Substitutions in an antibody Fv modelled against LrpC

The target was the HTH-type transcriptional regulator LrpC from Bacillota.

Target sequence: MLDNTDKRILAELCKNSRITMKELGEKVHLTGQAASARVAKLEDSGVIEGYTIKVNQEKLGYPIHVMINIYTKSDYHQPYLSFVSLQEEYIMHNYKISGDCCYVLECKFPSNEILDKFLTELNEYVNYKLTIIISETTRIRQRQ

Starting heavy (HC) and light (LC) variable domains, each numbered sequentially: VH: QVQLVQSGAEVKKPGESVKVSCKASGYTFTDSYIHWVRQAPGQGLEWMGWINPDSGSTQYNEKFKGRVTITADKSTSTAYMELSSLRSEDTAVYYCAREDYLEVYWGQGTTVTVSS VL: DIQMTQSPSSLSASVGDRVTITCKASQNVGKAVAWYQQKPGKAPKLLISSFGILASGVPSRFSGSGSGTDFTLTISSLQPEDFATYFCQQLWNQPSTFGQGTKVEIK

Folding the sequences together gives this model.
């Protein structure tokens, strides 16, 4: 069961996961030791699944960002799943979904030529609908 | 250490049914397809069907014309293959196999002998 | 149904030989072909999964190639433990089908 202090800790870690336990404690009205103990509990319980970084894919050489709706031909999905498992460089997420299509595949590519080669091979196994992501406009206002 | 352990050998008469079990361990049972494949003496491999234990969805080889039924019990992590109206040509080793992405693991096989 | 035709049905070879087994699909199956080794009295063992990927624990002398309708299993330098029967399988469509097998015997 998460209390309000645990929720505030999570909010502060979402803003800056490199925050020191001393600074975190100050923000949530705990000692650094108490804050550290709380964070450890959140990690041990699995509420905190891990820590990661947000990467600018365009600056890393992957300016093409796409969502691909995947339409399988039957309940046997292994050819598609196996193909995708070998595409580590380009795959950001492969979501199994409800509704008409079976998966939504999020990818990044360095060029239209590589995207075209990927789609050509993908189309051997499944039908698809490509959407090119032009920009992200998500803005979340944080409350105090 | 994925492991598929099948039930023991069976001797049957024509017209009877056989139900072979395949108990899975070492992985999450509902995450992978279970296939059934048979091999008659001195012959090649013949695919009988698969089950997706998560949804219960199945697909069968129409060669068996409704004689085969594949089921799964999530609570015991066990798949079953039942073949009815047995004939002498159904004498074979019956295998279950777990397919997960690029990996395939086989059970040890179950010999079914159909003789009068 | 997709037919998988292996060639040859049997062959004799010596230790150290390069062995090539082919499998032809009756229609395009992409790269969805797996290869298995089977020794007498044993279950088949995966050698090469779809997309020509070497299975875990399988020696690198085994390789698989091909796309569309023509597929090849190659053993670059045959070893004593490689005398067995080999099968291809298409994983493209249902019913999944196997080649008839290729028996590799000591010369």
């Amino acid at each position: 069961m998460l209390d309000n202090t645990d929720k505030r800790i999570l909010a502060e870690l979402c803003k800056n996961s490199r925050i020191t336990m001393k600074e975190l404690g100050e923000k949530v009205h705990l000692t650094g030791q108490a804050a550290s103990a709380r964070v450890a509990k959140l990690e041990d319980s699995g509420v905190i699944e891990g820590y990661t970084i947000k990467v600018n894919q365009e600056k890393l050489g992957y300016p093409i960002h796409v969502m691909i709706n995947i339409y399988t031909k039957s309940d046997y999905h292994q050819p598609y799943l196996s193909f995708v498992s070998l595409q580590e460089e380009y795959i950001m997420h492969n979501y199994k979904i409800s509704g008409d299509c079976c998966y939504v595949l999020e990818c990044k590519f360095p060029s239209n030529e590589i995207l075209d080669k990927f789609l050509t091979e993908l189309n051997e196994y499944v039908n698809y609908k490509l959407t090119i992501i032009i920009s992200e406009t998500t803005r979340i206002r944080q409350r105090q | 250490q994925v492991q598929l352990v099948q039930s023991g050998a069976e001797v049957k008469k024509p017209g009877e049914s056989v139900k072979v079990s395949c108990k899975a361990s070492g992985y999450t049972f509902t995450d992978s397809y279970i296939h059934w494949v048979r091999q008659a003496p001195g012959q090649g491999l013949e695919w009988m069907g698969w089950i997706n234990p998560d949804s219960g969805s199945t697909q069968y080889n129409e060669k068996f014309k409704g004689r085969v039924t594949i089921t799964a019990d999530k609570s015991t992590s066990t798949a079953y293959m039942e073949l009815s109206s047995l004939r002498s040509e159904d004498t074979a080793v019956y295998y279950c196999a777990r397919e997960d992405y690029l990996e395939v693991y086989w059970g040890q096989g179950t010999t079914v002998t159909v003789s009068s | 149904d997709i037919q998988m035709t292996q060639s040859p049905s049997s062959l004799s070879a010596s230790v150290g030989d390069r062995v090539t087994i082919t499998c032809k699909a009756s229609q395009n199956v992409g790269k969805a072909v797996a290869w298995y080794q089977q020794k007498p009295g044993k279950a088949p063992k995966l050698l090469i999964s779809s997309f020509g990927i070497l299975a875990s624990g399988v020696p690198s002398r085994f390789s698989g190639s091909g796309s569309g309708t023509d597929f090849t299993l190659t053993i670059s330098s045959l070893q004593p433990e490689d005398f067995a029967t080999y099968f291809c399988q298409q994983l493209w469509n249902q019913p999944s089908t196997f080649g008839q097998g290729t028996k590799v015997e000591i010369k």

All structures and outcomes were computed rather than measured, with the effect of each substitution inferred from how a predictive model rated the interface.

Mutant 1. HC D100S replaced an aspartate in CDR-H3 that only grazed target Q78. Against the starting design, which served as the current lead, it was predicted to be deleterious and was set aside. Serine made the same marginal contact, so the contacts did not explain the loss.

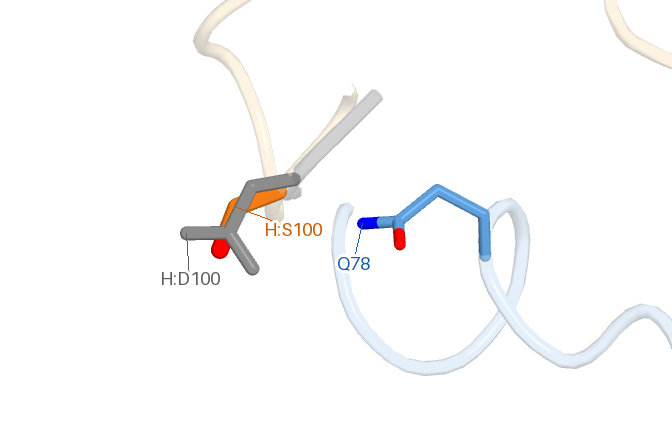
HC D100S beside target Q78, with the old side chain in gray, the new one in orange and the target residue in blue. Only one of the repeated predictions is pictured each time, with dashes for its possible hydrogen bonds; the discussion ignores those that don't recur across predictions.

Mutant 2. HC Y101F removed the hydroxyl from a CDR-H3 tyrosine that lay against target L81 and S85 and hydrogen-bonded through its backbone to target Q78 and S82. The mutant came out behind in the prediction, and tyrosine stayed. Phenylalanine preserved all of these contacts. The hydroxyl may have suited the partly polar helix surface, although no specific bond accounted for the difference.

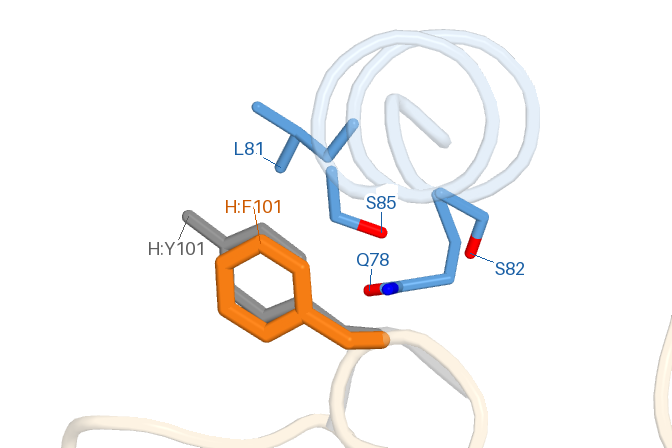
HC Y101F with target Q78, L81, S82 and S85.

Mutant 3. LC G30A added a methyl group in CDR-L1, where glycine had lightly brushed target E124 and Y125. The substitution was predicted to be neutral and was not adopted. Alanine settled against target Y125, which suggested that there was room for a small side chain but little reward for filling it.

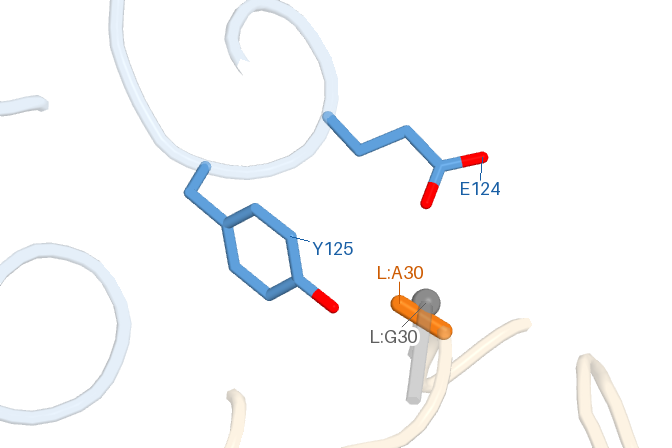
LC G30A with target E124 and Y125.

Mutant 4. LC F51M altered a CDR-L2 phenylalanine that rested on target S82, F83, L86 and Y125. The result was a predicted loss, leaving the current lead unchanged. Methionine reached the same residues, but a flexible chain probably fitted this largely hydrophobic, aromatic patch less well than a flat, rigid ring.

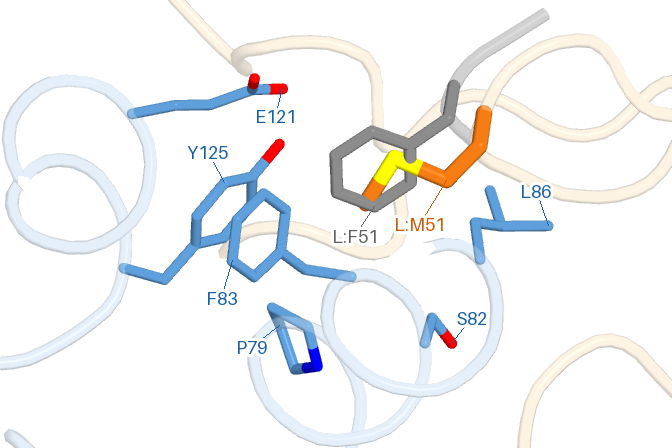
LC F51M among target P79, S82, F83, L86, E121 and Y125.

Mutant 5. HC L102I exchanged a CDR-H3 leucine, in contact with target S82 and L86, for its isomer. This was predicted to be damaging, and leucine was retained. Isoleucine still met both residues. Since the two side chains are similar in size and hydrophobicity, shape was the likely cause: branching at the β-carbon crowds the backbone and may have suited the loop less well.

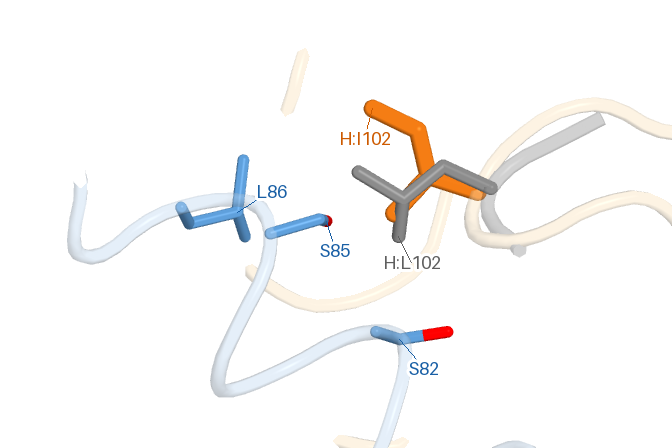
HC L102I with target S82, S85 and L86.

Mutant 6. HC S57R placed a long, positively charged side chain in CDR-H2, where serine had hydrogen-bonded to target D75. It came out level with the current lead in the prediction and was not kept. Arginine lay against target D75 and formed a salt bridge with it. The charge pair may simply have replaced an adequate hydrogen bond, with any benefit offset by the cost of ordering and desolvating a long side chain.

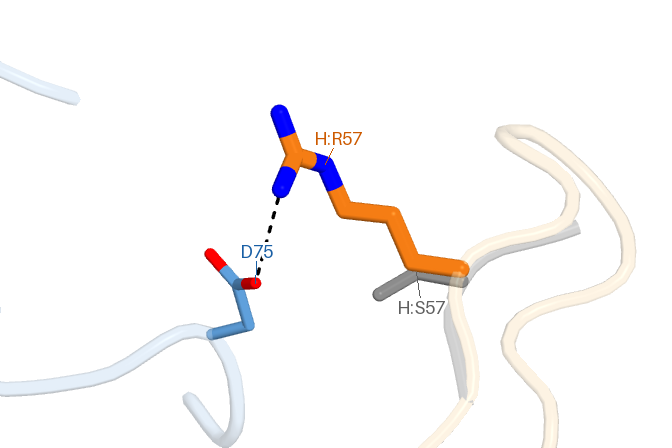
HC S57R beside target D75.

Mutant 7. LC G30P put proline in place of the CDR-L1 glycine that skimmed target E124 and Y125. The substitution was predicted to be tolerated but brought no gain, so glycine remained. Proline leaned on target E124, while the neighboring LC K31 lost both its salt bridge to target E121 and its backbone hydrogen bond to target Y125. Either the new contact and a stiffer loop compensated, or those polar bonds contributed little.

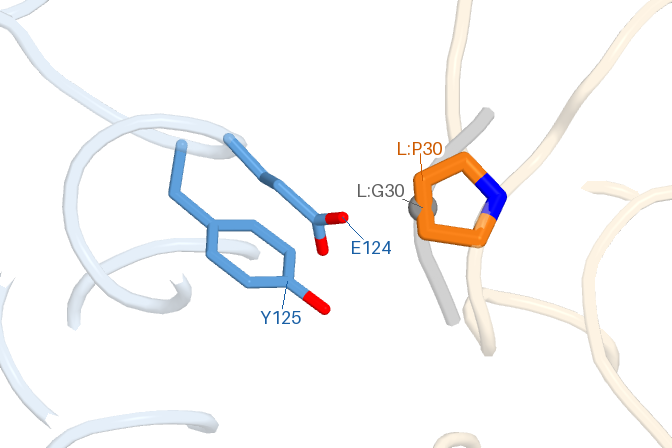
LC G30P with target E124 and Y125.

Mutant 8. HC E99R reversed the charge of a CDR-H3 glutamate that hydrogen-bonded to target Y76 and sat against both Y76 and Q78 of the target. A large predicted loss followed, and the mutant was discarded. The model could not place it on the target with confidence, so no new contacts could be assigned. Arginine is longer and cannot accept a hydrogen bond as a carboxylate does, and it probably disrupted the fit around target Y76.

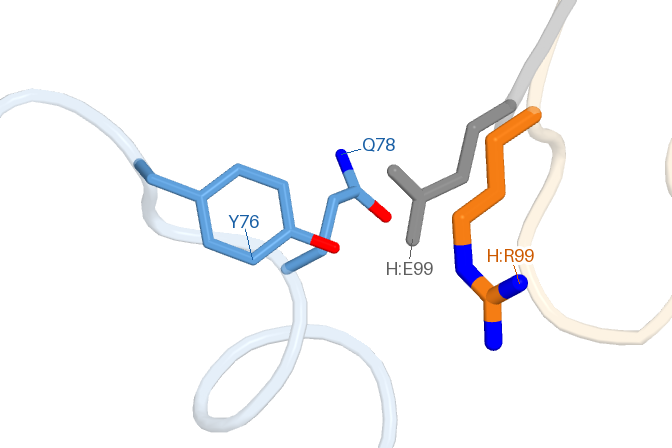
HC E99R, laid onto the pose of the earlier design, with target Y76 and Q78.

Mutant 9. HC N52Y introduced an aromatic ring at a CDR-H2 position where asparagine had no consistent contact with the target. It was predicted to be beneficial, and the mutant became the current lead. Tyrosine just reached K96 on a target strand. So faint a contact hardly explained the gain, which may instead have come from an effect of replacing asparagine on the loop itself.

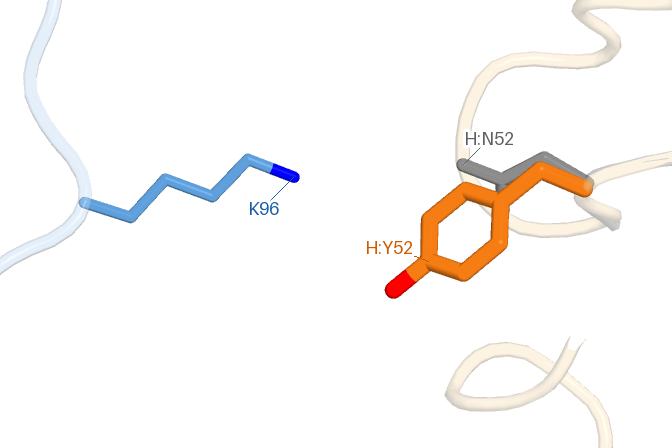
HC N52Y near target K96.

Mutant 10. HC D100Y substituted tyrosine for the CDR-H3 aspartate at the fringe of target Q78. The mutant came out ahead in the prediction and took over as the current lead, carrying HC N52Y with it. Tyrosine likewise only grazed target Q78, but LC W92 exchanged its packing against target E124 for a hydrogen bond to that residue's backbone. Removing the charge seemed insufficient as an explanation, because serine had been deleterious here. The bulky ring may have supported the loops in a slightly different arrangement.

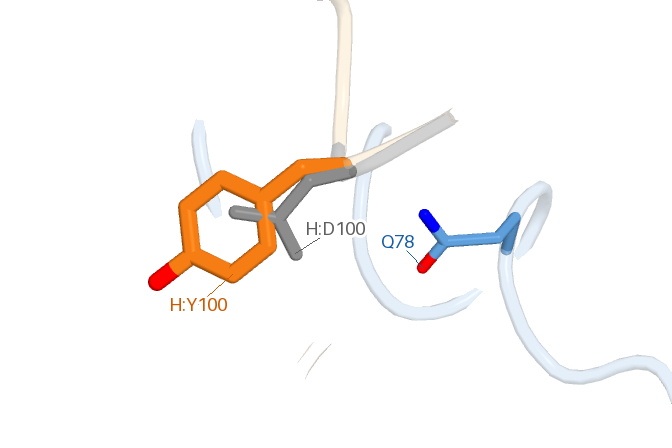
HC D100Y beside target Q78.

Mutant 11. HC S32A, HC E99D, LC A32V and LC W92L were made together. HC S32 in CDR-H1 had no stable target contact, and HC E99 hydrogen-bonded to target Y76 while lying against it and target Q78. LC A32 in CDR-L1 brushed target Y125, and LC W92 in CDR-L3 rested on target Y125 and bonded to the backbone of target E124. The combination was predicted to be advantageous, and all four substitutions entered the current lead. HC A32 remained out of contact, while the shorter HC D99 kept its bond and packing with target Y76 but no longer lay against target Q78. HC H35 now met target Y76, and LC Q94 ceased to. LC V32 and LC L92 both nestled against target P79 and Y125, with the bond to target E124 gone. Better hydrophobic coverage of that proline and tyrosine was a plausible reason, but no single substitution could be credited.

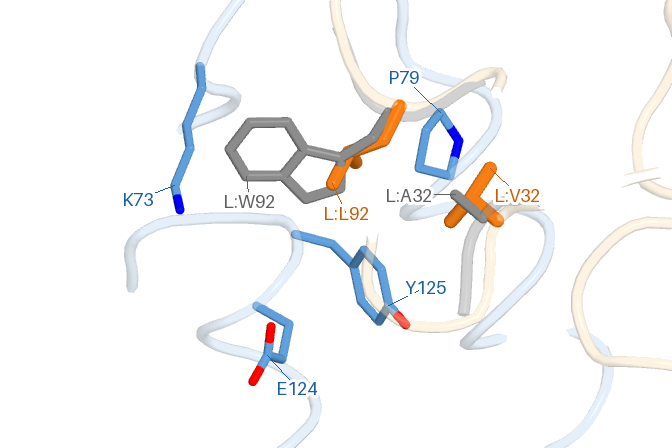
LC W92L and LC A32V with target K73, P79, E124 and Y125.

Mutant 12. HC Y52S removed the CDR-H2 ring that lightly touched target K96. The prediction showed neither gain nor loss, and tyrosine stayed in the current lead. Serine had no consistent target contact, but HC D54 formed a salt bridge with target K96 and HC S57 gained packing against target D75. The ring was therefore apparently dispensable in this background, perhaps because a neighbor could engage the lysine instead.

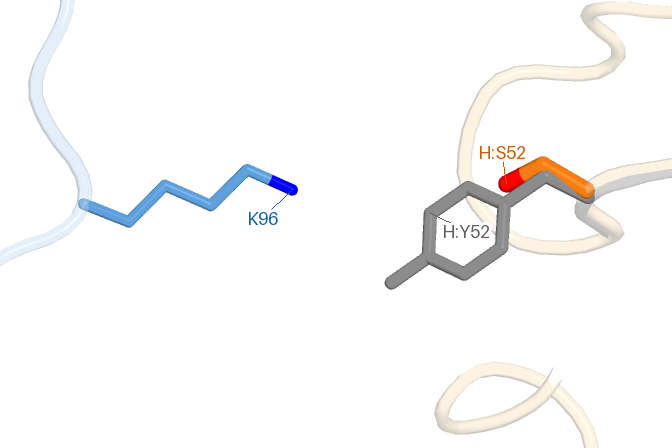
HC Y52S near target K96.

Mutant 13. HC L102F enlarged the CDR-H3 side chain that lay on target S82 and L86. It was predicted to be neutral and was not carried forward. Phenylalanine kept both contacts. HC Y101 traded its backbone hydrogen bond to target S82 for packing, and LC I53 lost touch with target L86. The site seemed to accept a larger hydrophobic residue that, like leucine, lacked a β-branch, although adjustments nearby may have cancelled any benefit.

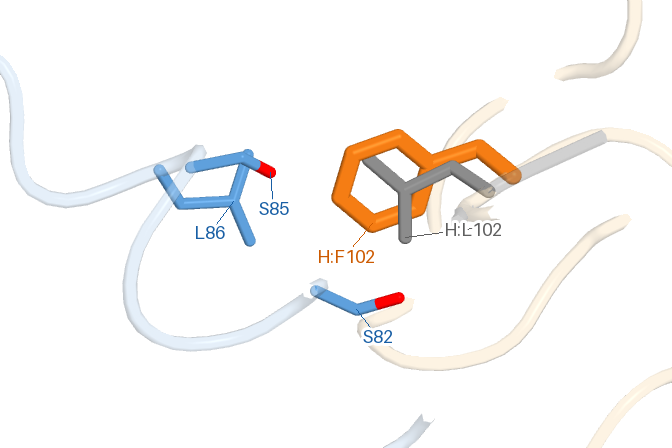
HC L102F with target S82, S85 and L86.

Mutant 14. HC Y52A, HC L102V, LC F51L and LC L92F were combined. In the current lead, HC Y52 grazed target K96, HC L102 lay on target S82 and L86, LC F51 covered target S82, F83, L86 and Y125, and LC L92 met target P79 and Y125. The mutant came out far behind in the prediction, and none of the four was kept. HC A52 made no lasting contact, and HC V102 lost target L86 and scarcely reached target S82. LC L51 retained the partners of phenylalanine, while LC F92 touched target E124 and Y125 but not P79. A backbone hydrogen bond from HC Y101 to target Q78 and a contact between LC L91 and target Y76 also appeared. Shrinking both side chains over target S82 and L86 was a likely cause, in keeping with mutants 4 and 5, but the individual effects were not separated.

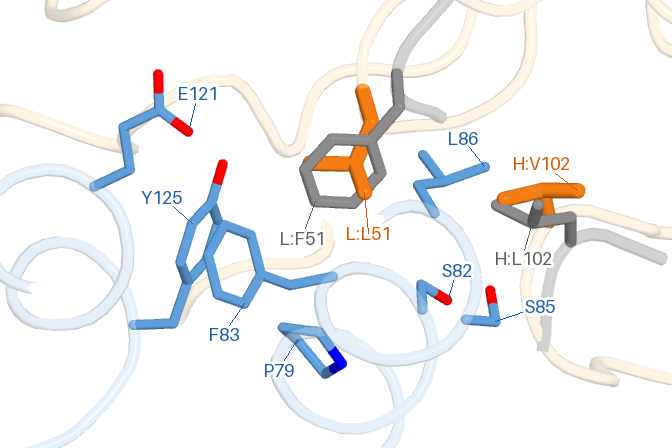
LC F51L and HC L102V with target P79, S82, F83, S85, L86, E121 and Y125.

Mutant 15. LC L92Y placed an aromatic residue in CDR-L3, where leucine rested against target P79 and Y125. It was predicted to be tolerated without advantage, and leucine was kept. Tyrosine stayed on target Y125 and gave up target P79, but hydrogen-bonded to the backbone of target E124, much as tryptophan had. LC L91 also gained contact with target Y76. The two ways of engaging this site appeared roughly equivalent.

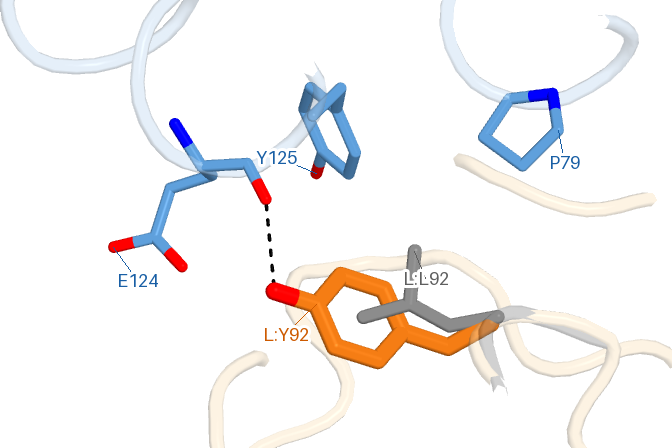
LC L92Y with target P79, E124 and Y125.

The best design overall was mutant 11, which carried HC S32A, N52Y, E99D and D100Y together with LC A32V and W92L. It came out far ahead of the starting design in the prediction, and its modelled interface was of moderate confidence.

Final sequences: VH: QVQLVQSGAEVKKPGESVKVSCKASGYTFTDAYIHWVRQAPGQGLEWMGWIYPDSGSTQYNEKFKGRVTITADKSTSTAYMELSSLRSEDTAVYYCARDYYLEVYWGQGTTVTVSS VL: DIQMTQSPSSLSASVGDRVTITCKASQNVGKVVAWYQQKPGKAPKLLISSFGILASGVPSRFSGSGSGTDFTLTISSLQPEDFATYFCQQLLNQPSTFGQGTKVEIK

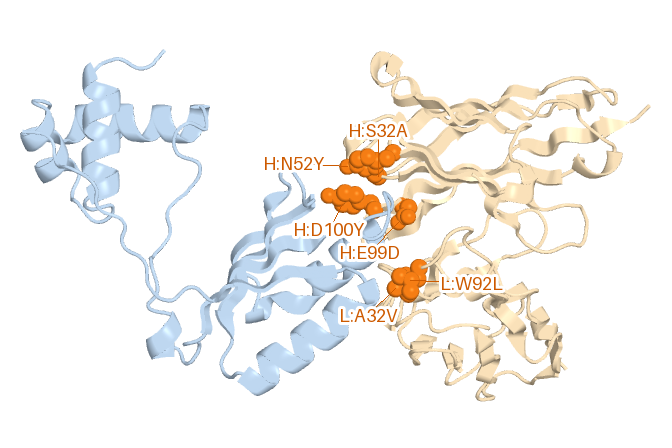
The whole final complex, with the target in pale blue, the binder in pale orange and the side chains that differ from the start as orange spheres.

The predictions favored a binder that held the target loop at D75 and Y76 while covering the adjoining helices. At that loop, HC Y33 bonded to the backbone of target D75 and H77, HC S57 bonded to target D75, and HC Y33, H35 and W50 surrounded target Y76. HC position 99 suited an acidic side chain able to hydrogen-bond to target Y76, whereas arginine was strongly disfavored.

Over the helical surface formed by target L81, S82, F83, S85, L86 and Y125, the predictions favored tyrosine at HC 101, phenylalanine at LC 51, and leucine or phenylalanine at HC 102, with LC I53 also resting on target L86. They argued against phenylalanine at HC 101, methionine at LC 51 and β-branching at HC 102, even where the same target residues were still touched. Target P79 and Y125 were well served by LC V32 with LC L92, and tyrosine at LC 92 did about as well.

At the margins, the predictions preferred tyrosine to aspartate or serine at HC 100, and tyrosine to asparagine at HC 52, where serine later served comparably. LC N28 and K31 supplied polar contacts to target E124 and E121, respectively, but a salt bridge to target D75 and extra packing from LC 30 brought no predicted gain.